# Minibinder mutations against a Chitinophaga response regulator receiver domain

The target was a response regulator receiver domain-containing protein from Chitinophaga.

Target sequence: MTPSFLPGRFQNITRKKLLLIDADVCFGASLKEALAQVHYDVDWELDHKAALQRAQSTPYSLVLMDDHVHGTAVPELIREMQHPHKPQIIVYGTALIATEEEDCIAAGATGFLTKCTDDISSLVIKIIGLTARPNFPCDN

Starting minibinder: MSKSRLSNYRLRKKFADAIALFLNLIFENPPEDIDEDFIELLKSKGFSDKEAKEGIDVLHEVIEELAELLQ

This is the structural model for those sequences.
Amino acid sequence: MTPSFLPGRFQNITRKKLLLIDADVCFGASLKEALAQVHYDVDWELDHKAALQRAQSTPYSLVLMDDHVHGTAVPELIREMQHPHKPQIIVYGTALIATEEEDCIAAGATGFLTKCTDDISSLVIKIIGLTARPNFPCDN
Amino acid sequence: MSKSRLSNYRLRKKFADAIALFLNLIFENPPEDIDEDFIELLKSKGFSDKEAKEGIDVLHEVIEELAELLQ
Repeated sequence: MTPSFLPGRFQNITRKKLLLIDADVCFGASLKEALAQVHYDVDWELDHKAALQRAQSTPYSLVLMDDHVHGTAVPELIREMQHPHKPQIIVYGTALIATEEEDCIAAGATGFLTKCTDDISSLVIKIIGLTARPNFPCDN
Repeated sequence: MSKSRLSNYRLRKKFADAIALFLNLIFENPPEDIDEDFIELLKSKGFSDKEAKEGIDVLHEVIEELAELLQ
């Protein structure tokens, strides 16, 4: 079977739809721009209630959320966002609290990353690395 | 929560951390054999031979995703 000879015409860049939940306007804008440069189709919400409604109506591939969410616990939001579309979920925070990370993973998150305002490119690479093989087994 | 699920997550996170470090290190001076240099990095951080081979697969997927997006 011959590979396609029409790369520009039949090459579909499948853009993953991403929901970004971050009330920090400066960081959120920078992160959205960086994610768009690696061809995520990013919807950005400042408010977790609006974000939950969007996540329930749109089949996002990835939800990326800041751990400072007013009015609710992050693990609870993670549980709610898995229905009905079961997106991958990454939480990022400035605090290195091991129980917070474990609680997020137990609730169904794909990963937890430490926010780094001076190194957004590394954050993006880590997001890609965590989501590329989400069920990666160490054995077999 | 299962210990194997948490340990699998921690391995995936360690690979993501190592990949971000590695790509930043080689950006200005890419080596001729990216795989060999990445394996050496992983072994210096205590990964086993089997884990290093698995990490190479993840590195390739990240590089391929970045390469497709940067065209």

All structures and binding outcomes here were computed, and none was measured.

## Trial 1: Leu11Val

Leu11, in the binder's first helix, had no steady contact with the target. The mutant scored level with the baseline, at this point the starting design, and was not kept. Valine only grazed target Phe136, so the position probably contributed little with either side chain.

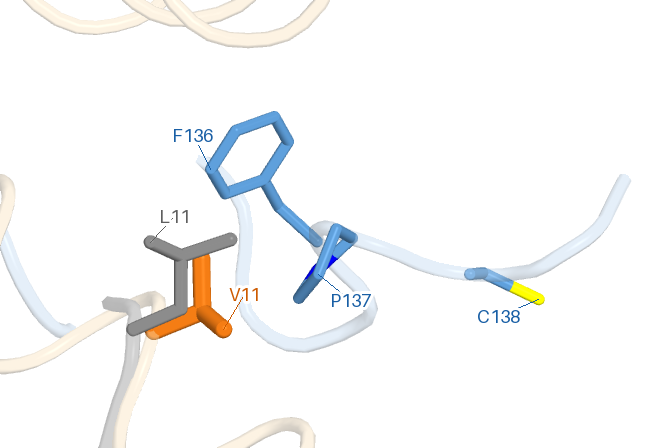
Leu11Val near target Phe136, Pro137 and Cys138, with the old side chain gray, the new one orange and target residues blue. In every panel, a dashed line is a polar contact in that particular model; a bond that most other predictions lack is treated as absent in the text.

## Trial 2: Arg10Asn + Asp57Ile + Leu69Ile

Arg10 formed a salt bridge with target Glu102. In the third helix, Asp57 brushed target Arg133 and Leu69 rested on target Val38. The combination scored about the same as the baseline, which stayed. Asn10 gave up the bridge, while Ile57 packed against Arg133 and Ile69 added target Gln37. Either these contacts mattered little or the gains offset the loss.

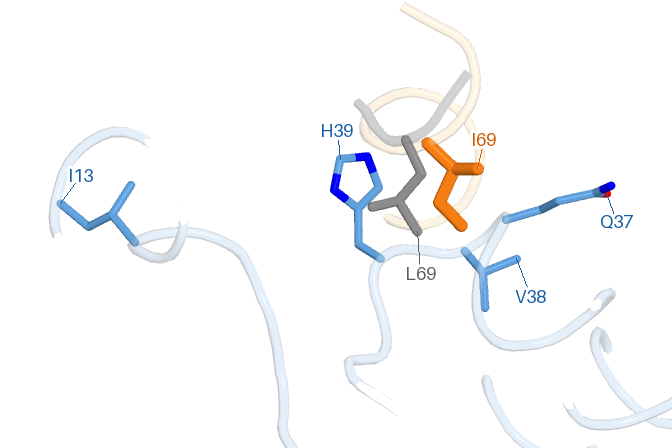
Leu69Ile beside target Gln37, Val38 and His39.

## Trial 3: Arg5Pro + Arg12Phe + Glu54Trp

Arg5 hydrogen-bonded to the target backbone at Ile105, and Arg12 did so at Thr110 and Leu130. Arg12 and Glu54 both lay against target Phe136. These mutations were predicted to destabilize the complex and were dropped. Phe12 packed on target Gly129, Leu130, Arg133 and Phe136, and Trp54 on Pro137, but Pro5 made no lasting contact. The lost hydrogen bonds or a proline in the first helix could have been responsible.

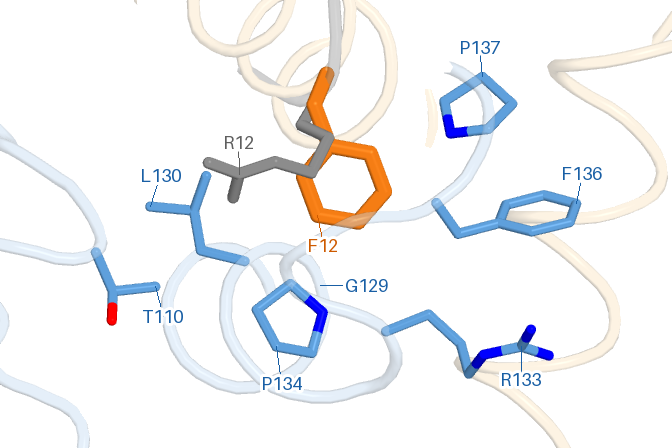
Arg12Phe among target Thr110, Gly129, Leu130, Arg133 and Phe136.

## Trial 4: Tyr9Phe

Tyr9, in the first helix, packed against target Glu101, Ile105 and Gly111 and hydrogen-bonded to Glu101 and the Phe112 backbone. Removing its hydroxyl put the design far below the baseline, and tyrosine stayed. The phenylalanine ring still lay on target Ile105, Thr110 and Gly111, but both hydrogen bonds were gone. The site apparently needed a side chain that satisfied its polar groups as well as covering them.

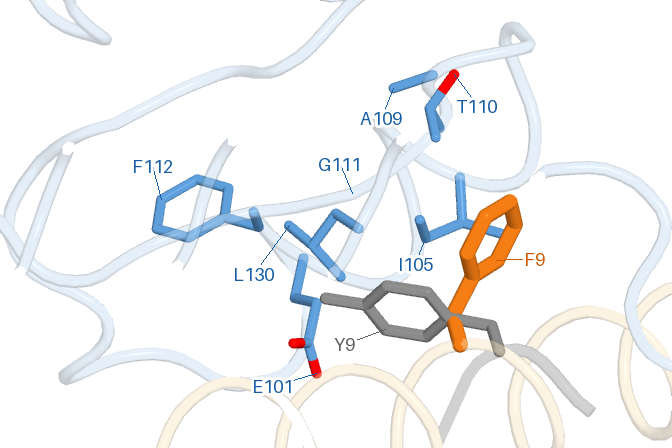
Tyr9Phe with target Glu101, Ile105, Gly111 and Phe112.

## Trial 5: Arg12Glu + Glu65Arg + Leu69Ile

Arg12 bonded to the target backbone, Glu65 formed a salt bridge with target Lys16, and Leu69 touched target Val38. The mutant scored below the baseline and was discarded. The binder shifted, and Glu12 hardly reached the target. Arg65 hydrogen-bonded to the Val38 backbone but put positive charge beside Lys16. The charge reversals were likelier causes than Ile69, which had appeared in a neutral combination in trial 2.

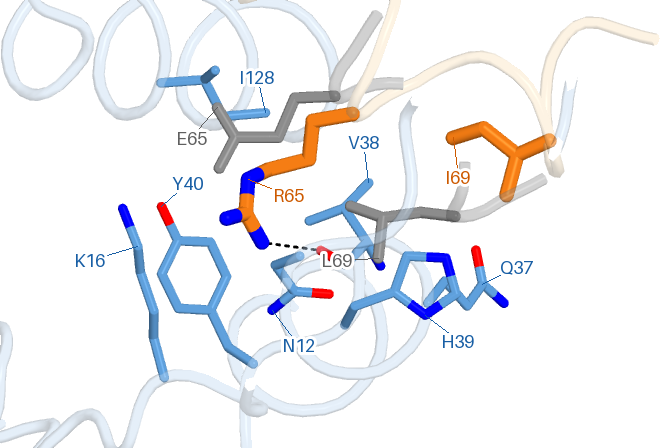
Glu65Arg + Leu69Ile near target Lys16, Gln37, Val38 and Ile128.

## Trial 6: Arg12Gln

Besides its backbone hydrogen bonds, Arg12 packed on target Pro134 and Phe136. Glutamine left predicted stability essentially unchanged and was not adopted. It kept only the Phe136 contact, suggesting that arginine's hydrogen bonds were dispensable in this design and did not by themselves explain trials 3 and 5.

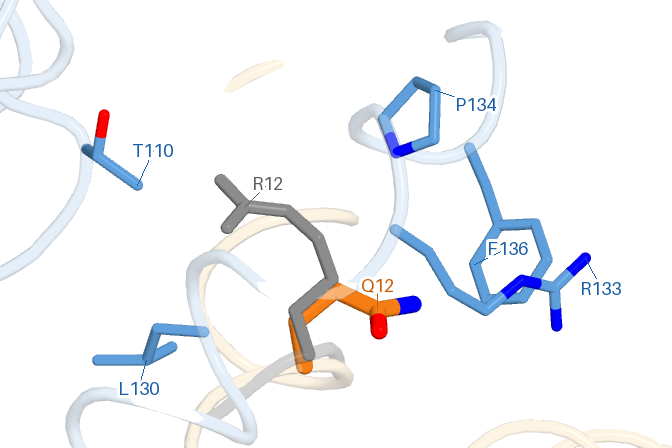
Arg12Gln with target Thr110, Leu130, Pro134 and Phe136.

## Trial 7: Tyr9Met + Phe15Trp + Leu69Met

Tyr9 bonded to target Glu101 and Phe112, Phe15 leaned on target Phe136, and Leu69 on target Val38. Together the mutations scored below the baseline, so none was kept. Trp15 and Met69 retained those partners. Met9 packed along target Ile105 and Thr110 to Phe112 without tyrosine's hydrogen bonds, which made it the leading suspect in light of trial 4.

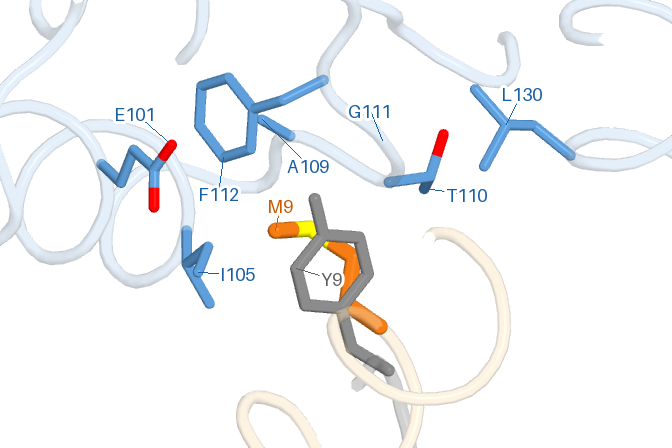
Tyr9Met beside target Glu101, Ile105, Gly111 and Phe112.

## Trial 8: Met1Pro

Met1, at the binder's amino terminus, lay against target Ile105 and Ala106. With proline the design scored on a par with the baseline, which was retained. Pro1 lost both contacts, but binder Leu6 picked up Ile105, perhaps covering for it.

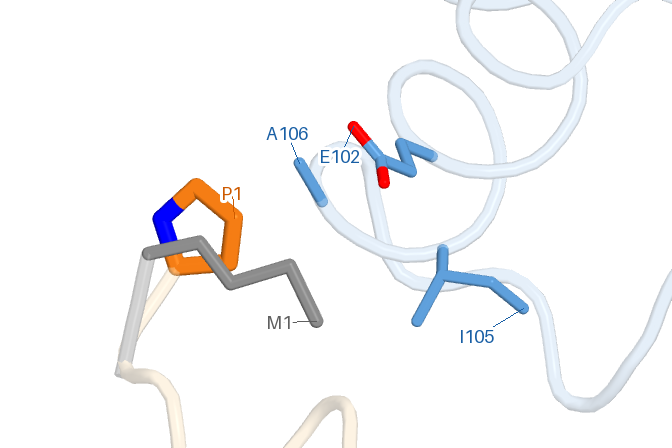
Met1Pro near target Glu102, Ile105 and Ala106.

## Trial 9: Leu66Asn

Leu66, in the third helix, packed on target Ile128. Asparagine was predicted to destabilize the complex and was rejected. The binder shifted, leaving Asn66 against target Val38. A shorter, polar amide was probably a poor match for this hydrophobic patch.

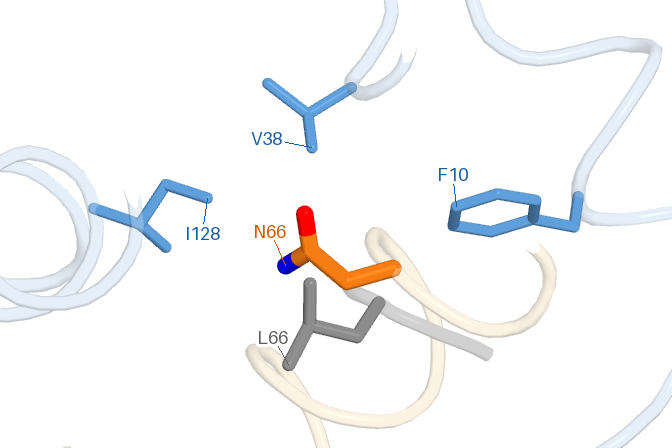
Leu66Asn with target Phe10, Val38 and Ile128.

## Trial 10: Leu69Phe

Leu69 touched target Val38 from the end of the third helix. Phenylalanine scored neither above nor below the baseline to any clear degree, and leucine remained. The ring added target Gln37, as isoleucine had, so the site seemed to accept extra bulk without rewarding it.

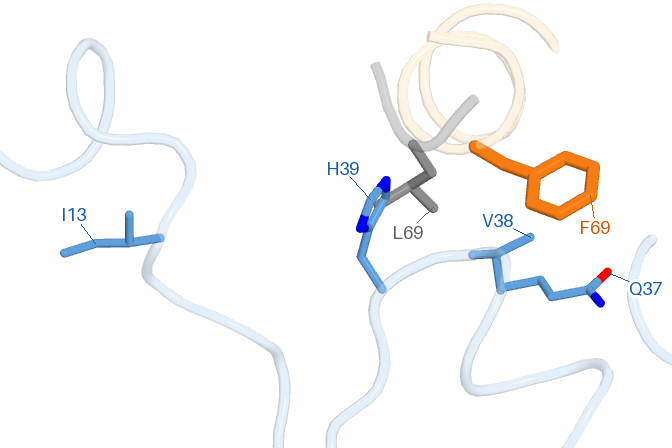
Leu69Phe beside target Gln37, Val38 and His39.

## Trial 11: Asn8Gln

Asn8, in the first helix, skimmed target Phe136 and Cys138. Glutamine scored above the baseline, and this design became the new baseline. Gln8 itself held no steady contact. Binder Arg12, Phe15 and Glu54 stopped packing on Phe136, while Ile34 gained target Phe5. Glutamine generally suits helices better than asparagine, which may have helped, but the contacts offered no clear explanation.

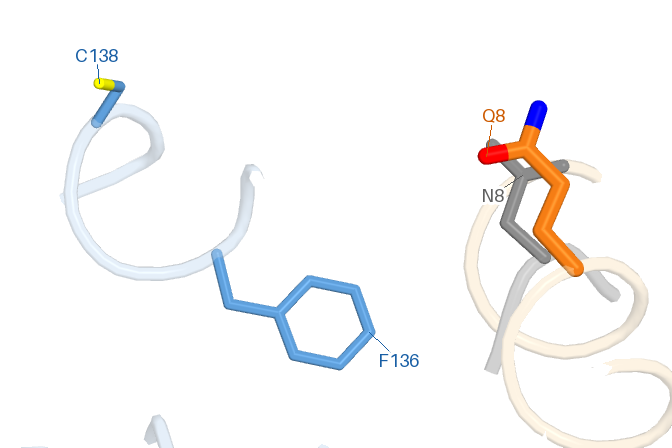
Asn8Gln near target Phe136 and Cys138.

## Trial 12: Met1Val + Tyr9Phe + Leu69Trp

Met1 rested on target Ile105 and Ala106, and Tyr9 bonded to target Glu101 and Phe112. Leu69 now packed on target Tyr40 and Ile128. This set was predicted to destabilize the complex severely and was dropped. Val1 kept its contacts, and Trp69 added target Lys16 and Val38. Phe9 again lacked the hydrogen bonds, and binder Arg5 and Lys13 lost theirs to the target backbone. As in trial 4, the missing hydroxyl was the probable cause.

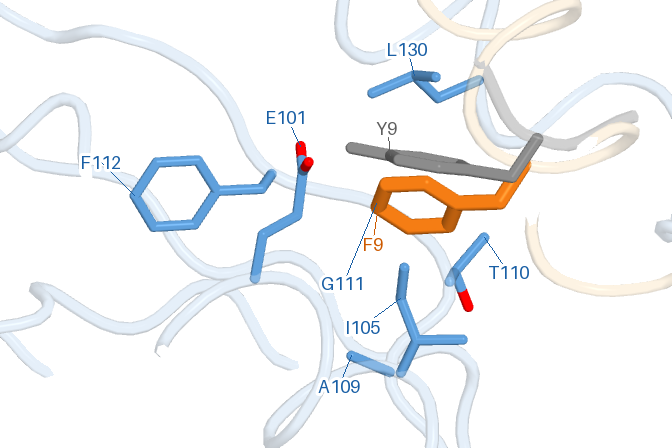
Tyr9Phe among target Glu101, Ile105, Thr110, Gly111 and Phe112.

## Trial 13: Ile34Thr

Ile34, in the second helix, packed against target Phe5. The threonine mutant scored below the baseline and went no further. Thr34 lost that contact, binder Leu23 and Ile26 also let go of Phe5, and Phe27 left target Pro3. The smaller, more polar residue seemed to loosen a hydrophobic cluster holding the target's amino-terminal loop.

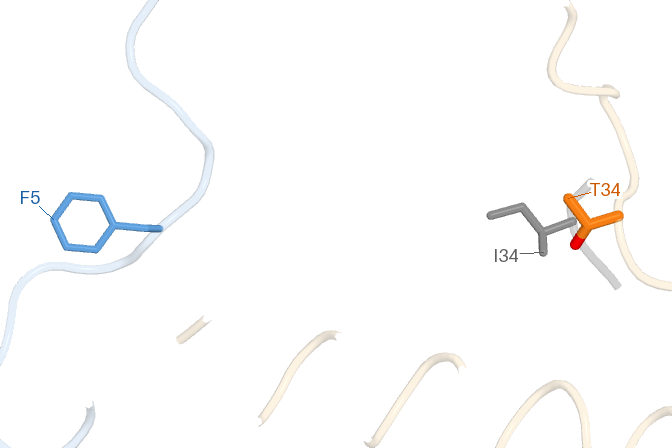
Ile34Thr beside target Phe5.

## Trial 14: Leu6Val + Tyr9His + Arg12His

Leu6 touched target Glu102, Tyr9 bonded to target Glu101 and Phe112, and Arg12 now bonded to the target backbone at Gly129 and Ala132. The design fell far below the baseline and was set aside. The binder shifted, with Val6 adding target Ile105 and His12 packing on target Arg133 and Phe136. His9 kept a hydrogen bond to Glu101, but neither it nor binder Lys13 bonded to the Phe112 backbone. Histidine may have been too short to replace tyrosine, although its effect was not isolated.

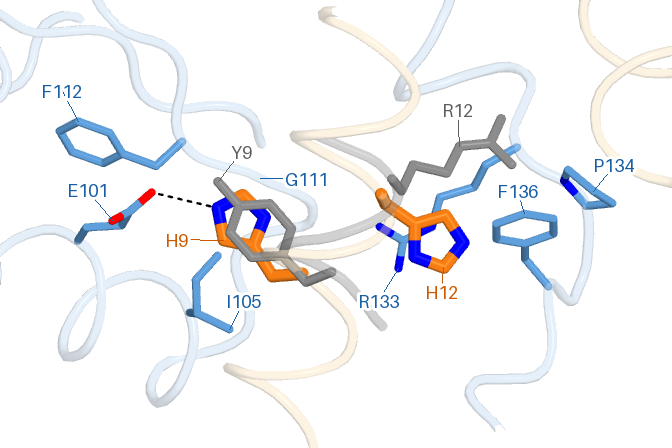
Tyr9His + Arg12His with target Glu101, Phe112, Arg133 and Phe136.

## Trial 15: Ala16Gly + Glu61Ile + Val62Thr

Ala16, in the first helix, packed on target Gly129. In the third helix, Glu61 lay against target Arg133 and Val62 against target Ile128. The trio was predicted to stabilize the complex greatly and joined Gln8 in the baseline. Gly16 only brushed target Lys126, Thr62 took over Gly129, and Ile61 packed on target Ala132. Binder Gln8 and Tyr9 gained packing on target Phe136 and Phe112, respectively, and Arg5 bonded to the target's Ala109 backbone. Losing the methyl at position 16 may have let the helices seat more closely, but no single mutation could be credited.

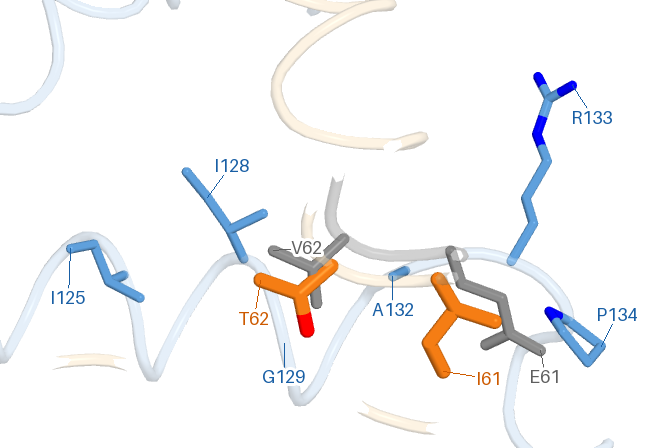
Glu61Ile + Val62Thr near target Ile128, Gly129, Ala132 and Arg133.

## Trial 16: Gln8Thr + Glu68Asp + Leu70Phe

Gln8 packed on target Phe136, the Glu68 backbone hydrogen-bonded to target Asn12, and Leu70 nestled against target Pro3, Val38 and His39. The mutant scored far below the baseline and was abandoned. It took a different pose, with Thr8 and Asp68 out of steady contact and Phe70 against target Leu113, Lys126, Gly129, Leu130 and Arg133. The ring may not have fitted leucine's site, but so large a rearrangement obscured the cause.

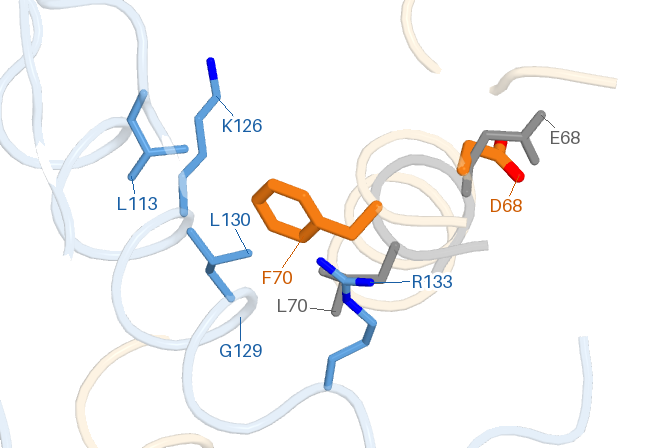
Leu70Phe + Glu68Asp with target Lys126, Gly129, Leu130 and Arg133, and the old binder laid onto the new pose.

## Trial 17: Gly16Phe

Gly16 made only glancing contact with target Lys126. A large destabilization was predicted for phenylalanine, so glycine stayed. The ring packed on target Gly129 and Leu130, but binder Arg5, Gln8 and Tyr9 lost packing on target Ile105, Phe136 and Phe112, respectively. It probably acted as a wedge where alanine and glycine had fitted.

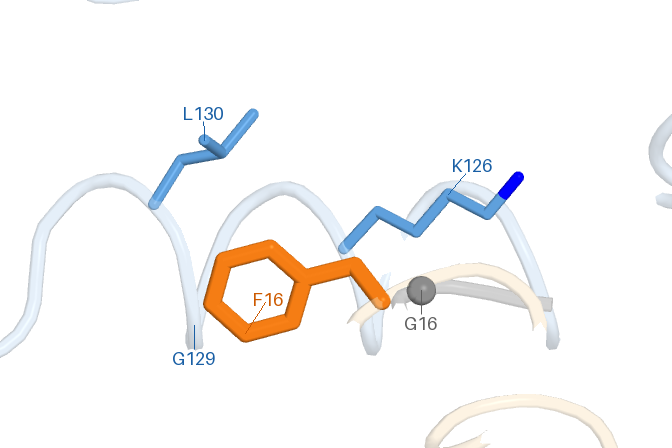
Gly16Phe beside target Lys126, Gly129 and Leu130.

## Trial 18: Arg5Met + Arg12Ser + Ala67Thr

Arg5 bonded to the target backbone at Ile105 and Ala109, and Arg12 at Gly129, Leu130, Ala132 and Pro134. Ala67 touched target Pro7. These mutations scored below the baseline and were not kept. Met5 and Ser12 barely reached the target, Thr67 lost its contact, and binder Tyr9 lost some packing. Neither replacement could match arginine's long hydrogen-bonding reach, a plausible but unisolated cause.

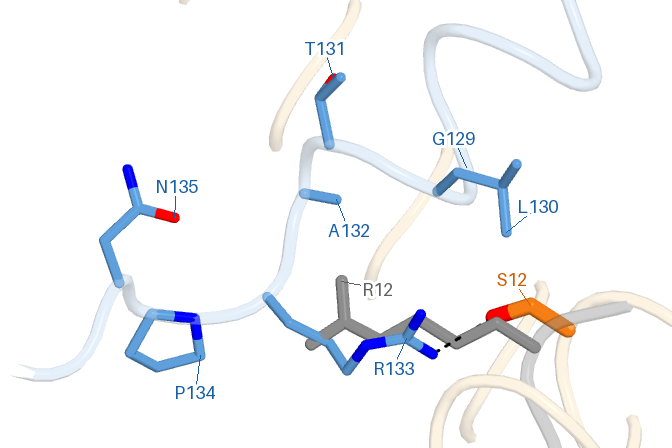
Arg12Ser near target Gly129, Leu130, Ala132 and Pro134.

## The final design and what the predictions favored

The best design came from trial 15 and carried Asn8Gln + Ala16Gly + Glu61Ile + Val62Thr. It scored far above the start, with a confidently predicted interface.

Final sequence: MSKSRLSQYRLRKKFGDAIALFLNLIFENPPEDIDEDFIELLKSKGFSDKEAKEGIDVLHITIEELAELLQ

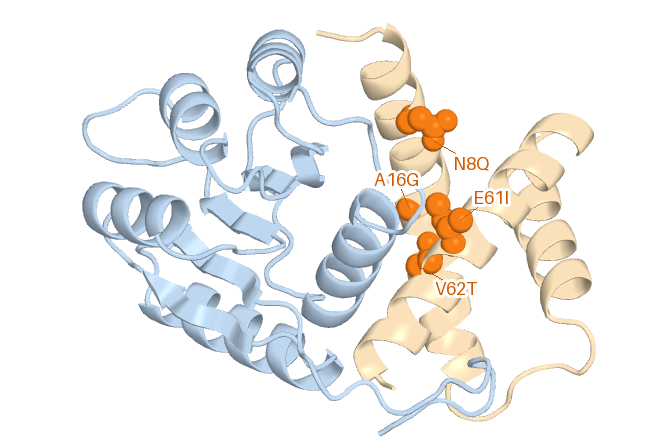
The final complex, with the target pale blue, the binder pale orange and side chains that differ from the start as orange spheres.

The predictions most clearly favored tyrosine at binder position 9, bonding to target Glu101 and the Phe112 backbone, and a very small residue at 16, facing the target helix around Gly129. They also favored hydrophobic side chains at 34 and 66, glutamine over asparagine at 8, and Ile61 and Thr62 as a set with Gly16.

Support was less direct for Arg5 and Arg12 reaching the target backbone, Glu65 pairing with target Lys16, and Leu70 beside target Val38. Binder Lys13 and Asp17 formed salt bridges with target Glu101 and Lys126 but were never varied. Positions 1, 11 and 69 tolerated substitution, as did Arg12 to glutamine in the starting design.

The predictions argued against removing the Tyr9 hydroxyl, adding bulk at 16, making 34 or 66 polar and, more tentatively, placing positive charge beside target Lys16.